Client: The target is the HicB-like antitoxin domain-containing protein of a bacterial toxin-antitoxin system: MDLPVIIFKDEGSVYGVSVPDISGCHSWGDTIGDALRNVKEAIASHIETLLELGENIEVTPSDIECLRERPEYEGAIWALVNVDLSKLDSKPERINISLPRFVLSKIDKYADERHETRSGLLARAAVKLINDETALKTSKT

The starting nanobody, numbered sequentially, is: QVQLQESGGGLVQAGGSLRLSCAASGSIPSGNVMTWYRQAPGKQREWVATMISNGIKTYASSVEGRFTLSRDNAKNTVYLQMNSLKPEDTAVYYCNLDDRHGEYWGQGTQVTVSS

Co-folded model of the target and the binder:
Amino acid sequence: MDLPVIIFKDEGSVYGVSVPDISGCHSWGDTIGDALRNVKEAIASHIETLLELGENIEVTPSDIECLRERPEYEGAIWALVNVDLSKLDSKPERINISLPRFVLSKIDKYADERHETRSGLLARAAVKLINDETALKTSKT
Amino acid sequence: QVQLQESGGGLVQAGGSLRLSCAASGSIPSGNVMTWYRQAPGKQREWVATMISNGIKTYASSVEGRFTLSRDNAKNTVYLQMNSLKPEDTAVYYCNLDDRHGEYWGQGTQVTVSS
């Protein structure tokens, strides 16, 4: 999808990029190209976080021509950034799996106690396990 | 290290006004984005208003026309003037700063609007 973005640069600072359709999504860079590249990553990271929290995702790209006409954006520098969110698609995919009967029984009992579906519990549990193990292995600071 | 301190919250009757302040300390690059969020009990955090360092100000539709951003660069402070307050505006208001070095949050200030 193509999202409109605002590019800004204050004197003595780096380039900044802000995304009107996604509150709190910004990026920075020493060049326009770096800042725009970084905003694509910031958008993807923001959407991934919403998916992991189980929140609804509604990113509806605004019409850049309409945004430019608004008085609060007078003099803004605009760009369109293409972002591929297909691998973050929240639409369920139907799959077949086999589980030991006693494991499935535990899953169904726990899910029912928490008012979750079988598939919902399995997805949440898998994401949590993956995130916990990745956090233990990753040292990037 | 940047630190943010919100102030100006309190109890006010519907139709009243409050001015929130977000004072930033430490070394802040001239390129920055300052944002107000709010969170009512049992609800998700909601975007309220954003000020880009180049002077662009944007507002959520629920507050547009009632809330106004301003800043004092000498004090490194952003203000949120909240007029015509409604009970629906009751929340903890958070200030956020984003710049090339990172993202920073204040501790929040309570705003309560009685009917």

Consultant: All structures and binding changes here are computed predictions, not experimental observations.

Client: Would the binder bind better or worse after G31P and T58R?

Consultant: Better, by prediction, so this variant becomes the reference. In CDR1, P31 trades glycine's backbone hydrogen bond to target S13 for packing against target F8, V14 and W28. In CDR2, R58 keeps threonine's contact with target Y73, reaches P20, and hydrogen-bonds to both Y73 and the P20 backbone. Either change could account for the gain.

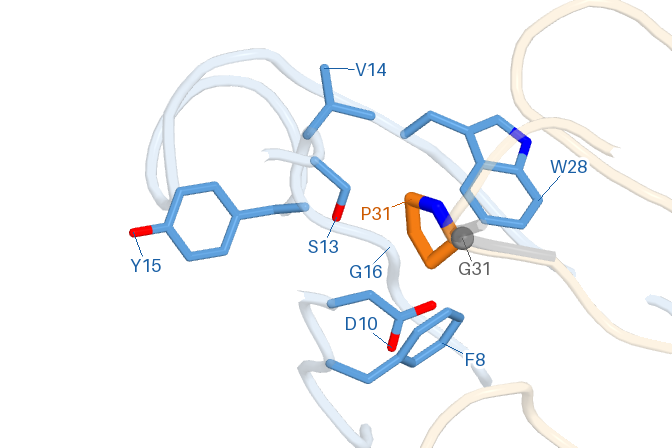
G31P beside target F8, V14 and W28, with the old side chain gray, the new one orange and target residues blue. The close-ups each come from a single predicted structure, whose polar contacts are dashed; some don't hold up in repeat predictions, and the text doesn't count them.

Client: Gain, loss or no change from I52L?

Consultant: A predicted gain, and the reference now includes it. This CDR2 residue still lies against target F8 and now meets S18 too. Leucine branches farther from the backbone, which probably suits this patch of strand.

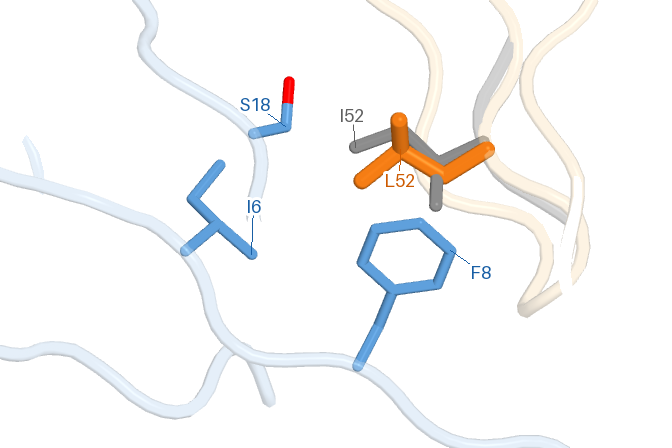
I52L with target I6, F8 and S18.

Client: Weaker or stronger with S30D and R100H?

Consultant: Much weaker, the prediction says. Binder S30 loses its hydrogen bond to target D10, and aspartate puts two negative charges together. In CDR3, histidine still rests on target V14 and W28 but lacks arginine's salt bridge to target D30. Both changes plausibly hurt.

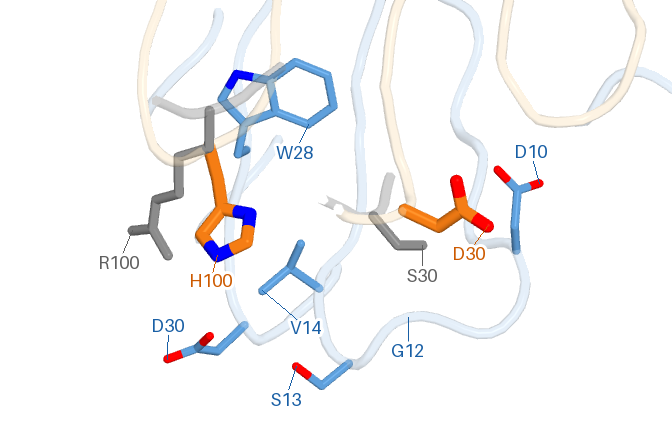
S30D and R100H near target D10, V14, W28 and D30.

Client: Would it bind better or worse after S53T and D99Y?

Consultant: Worse, as modelled. T53 in CDR2 preserves the hydrogen bond to target D10, and Y99 in CDR3 preserves the backbone bond to target W28. Binder V33 gains contact with W28 while binder D98 loses it, but the contacts offer no clear explanation.

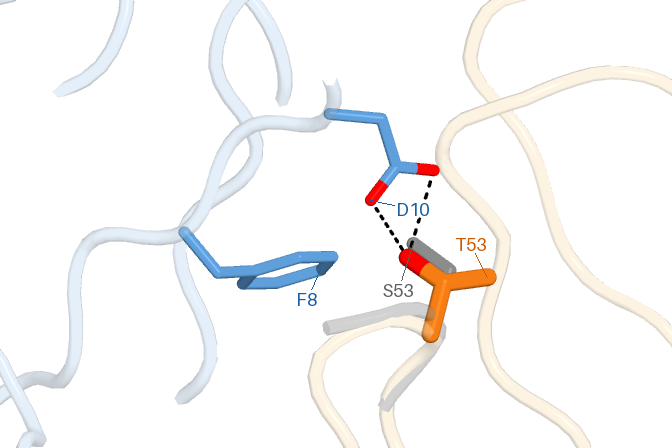
S53T with target F8 and D10.

Client: Gain or loss from R100W?

Consultant: A computed loss. Tryptophan sits against target V14 and W28 as arginine does, but cannot form the salt bridge to target D30. Some packing elsewhere also rearranges. I infer that this position needs positive charge as well as bulk.

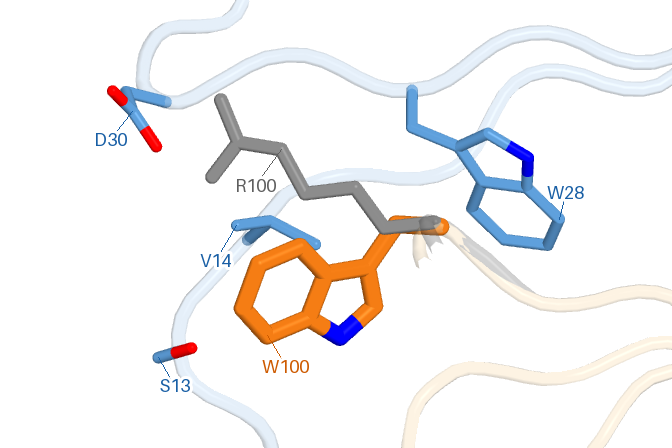
R100W with target V14, W28 and D30.

Client: Is the variant with L52Y and R100G weaker or stronger?

Consultant: Far weaker by prediction, with no reliable pose to inspect. Glycine removes the side chain that pairs with target D30, and tyrosine might crowd target F8 and S18, but I cannot separate their effects.

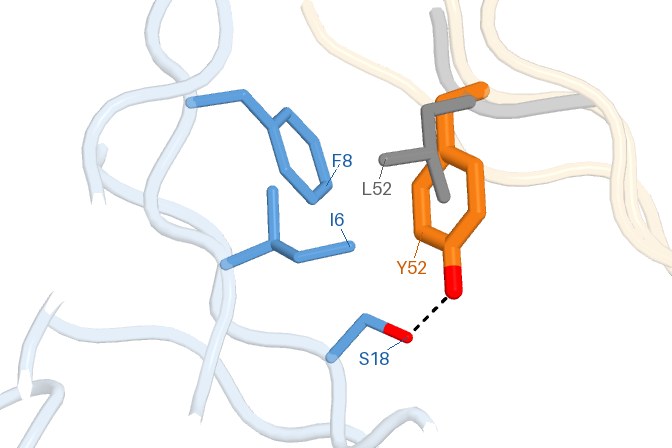
L52Y with target I6, F8 and S18.

Client: Would the binder bind better or worse after L52W alone?

Consultant: Much worse, the model suggests. Tryptophan retains contact with target F8 and S18, adds I6 and hydrogen-bonds to S18. Yet the binder shifts, and its N54 comes off F8. A large ring probably cannot fit without disturbing its neighbors, despite its extra contacts.

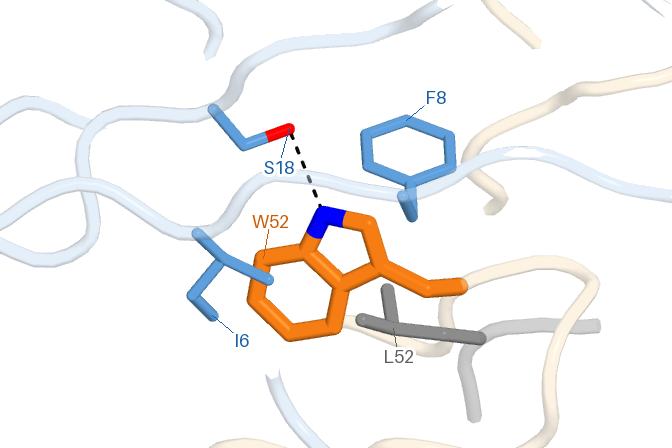
L52W with target I6, F8 and S18.

Client: Gain, loss or no change from S30G?

Consultant: A predicted loss. Without serine's hydroxyl, this CDR1 position gives up its hydrogen bond and hardly reaches target D10. That suggests a small hydrogen-bond donor is useful beside this carboxylate.

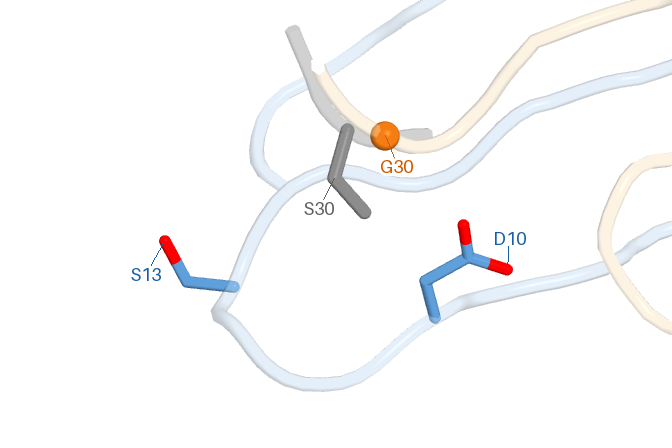
S30G with target D10 and S13.

Client: Weaker or stronger with N54M and D99E?

Consultant: Stronger, as computed, and both enter the reference. M54 in CDR2 stays against target F8, a suitable partner for a nonpolar side chain, and gains a backbone hydrogen bond to target D10. E99 loses its backbone bond to target W28, while binder D98 switches from packing against target H26 to hydrogen-bonding with it. Neither change can take sole credit.

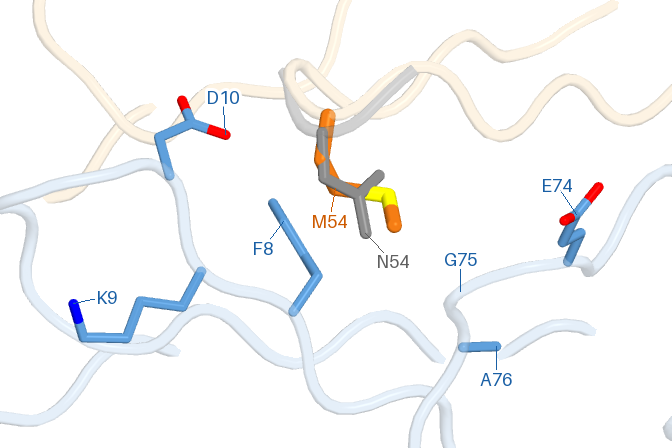
N54M near target F8, K9 and D10.

Client: Better or worse after D98S?

Consultant: Worse, in the prediction. This CDR3 aspartate hydrogen-bonds to target H26 and lies against W28, whereas serine only grazes them. It is probably too short to do either job.

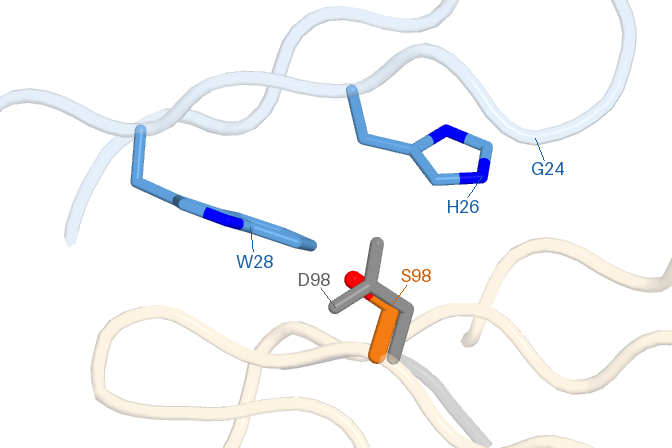
D98S with target G24, H26 and W28.

Client: Gain or loss from R58I?

Consultant: A large predicted loss. Arginine's packing and hydrogen bonds at target P20 and Y73 give way to glancing contact with I6, S18 and Y73. The binder moves, breaking the bonds from its M54 to target D10 and its D98 to target H26. Arginine's reach and polar tip seem to anchor the wider interface.

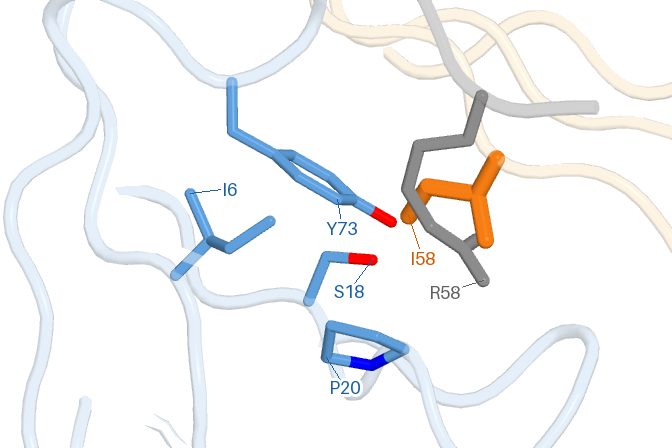
R58I with target I6, S18, P20 and Y73.

Client: Is the binder weaker or stronger with S53R and K57S?

Consultant: Much weaker, as modelled. Despite its favorable charge, R53 scarcely meets target D10, which serine hydrogen-bonds. Binder M54 also loses its hold on target F8 and D10. Position 57 only brushes target E72 either way, so I suspect the bulky arginine, though the pair leaves that unproven.

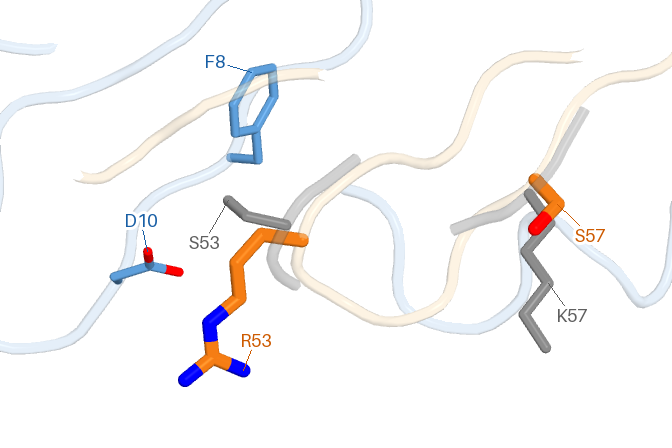
The S53R and K57S variant near target F8 and D10.

Client: Would it bind better or worse after R58N and E99Y?

Consultant: Far worse, by prediction. N58 hydrogen-bonds to target Y73 but loses the packing there and all contact with P20. Binder M54 and D98 again lose their hydrogen bonds. Y99, like glutamate, only skims target W28, so the shortened position 58 is the likelier cause.

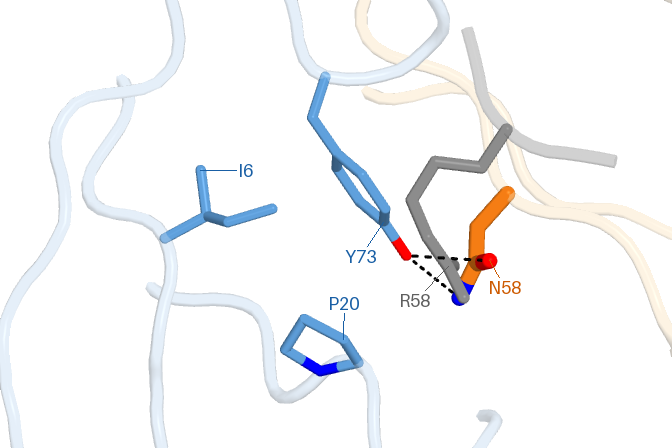
R58N with target I6, P20 and Y73.

Client: Gain, loss or no change from P31F and R100M?

Consultant: A large computed loss, and the binder's placement is too uncertain to read contacts. Phenylalanine may overfill proline's place among target F8, V14 and W28, while methionine has no charge to offer target D30.

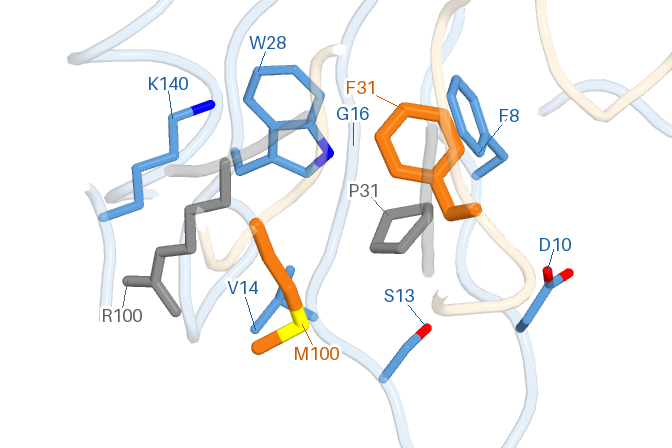
The P31F and R100M variant near target F8, V14 and W28.

Client: Weaker or stronger with V33N?

Consultant: Predicted to be far weaker, with no trustworthy pose. In the reference, this CDR1 valine nestles against target F8 and H26. A polar amide there probably sheds water without finding good hydrogen-bond partners.

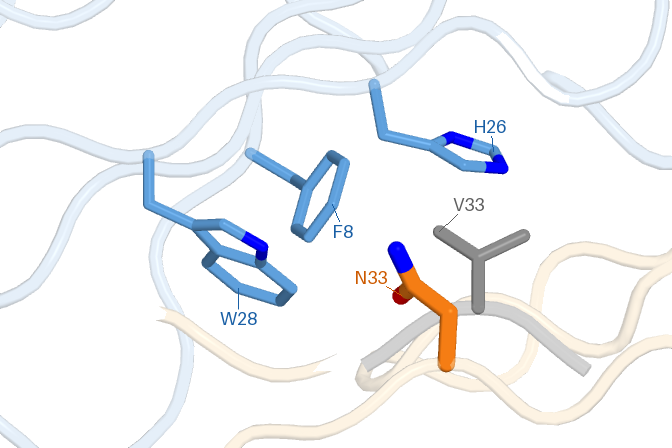
V33N with target F8, H26 and W28.

Client: Better or worse after I56T and R100E?

Consultant: Much worse, the model indicates, and again the pose is unresolved. Threonine offers less nonpolar surface where CDR2's I56 meets target Y73 and A76. Glutamate would bring a negative charge toward target D30, replacing attraction with repulsion. Their shares of the loss are unknown.

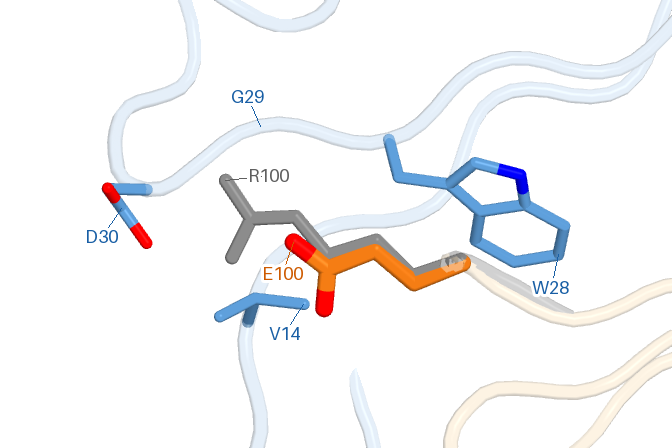
R100E overlaid on the reference pose, with target V14, W28 and D30.

Client: Which design comes out best overall?

Consultant: The one carrying G31P, I52L, N54M, T58R and D99E. It is predicted to bind far better than the start, with a confidently modelled interface.

Its sequence is: QVQLQESGGGLVQAGGSLRLSCAASGSIPSPNVMTWYRQAPGKQREWVATMLSMGIKRYASSVEGRFTLSRDNAKNTVYLQMNSLKPEDTAVYYCNLDERHGEYWGQGTQVTVSS

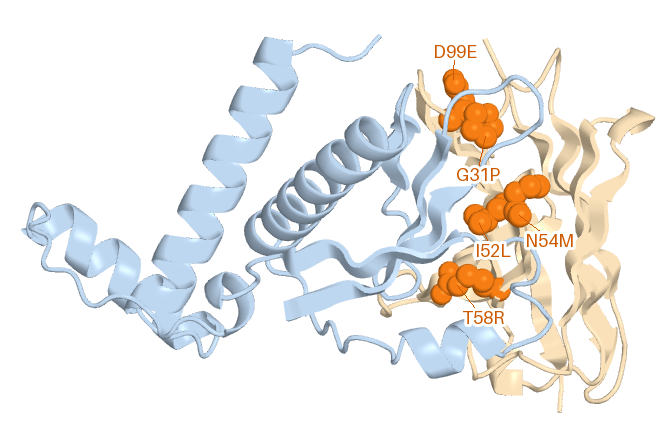
The final complex, with the target pale blue, the binder pale orange and the changed side chains as orange spheres.

Client: What does this target want from a binder?

Consultant: The predictions favor modestly sized nonpolar side chains around target F8, supplied by binder P31, V33, L52 and M54, with binder I56 against target Y73 and A76. They favor two arginines: binder R58 for packing and hydrogen bonds at target P20 and Y73, and binder R100 for lying across target V14 and W28 while pairing with target D30. Small donors, binder S30 and S53, suit target D10, and binder D98 suits target H26 and W28.

They argue against replacing either arginine, putting a large ring at binder position 52 or an amide at 33, and trimming 30 or 98. On the weaker evidence of paired changes, also avoid acids facing target D10 or D30 and bulk at binder positions 31 and 53.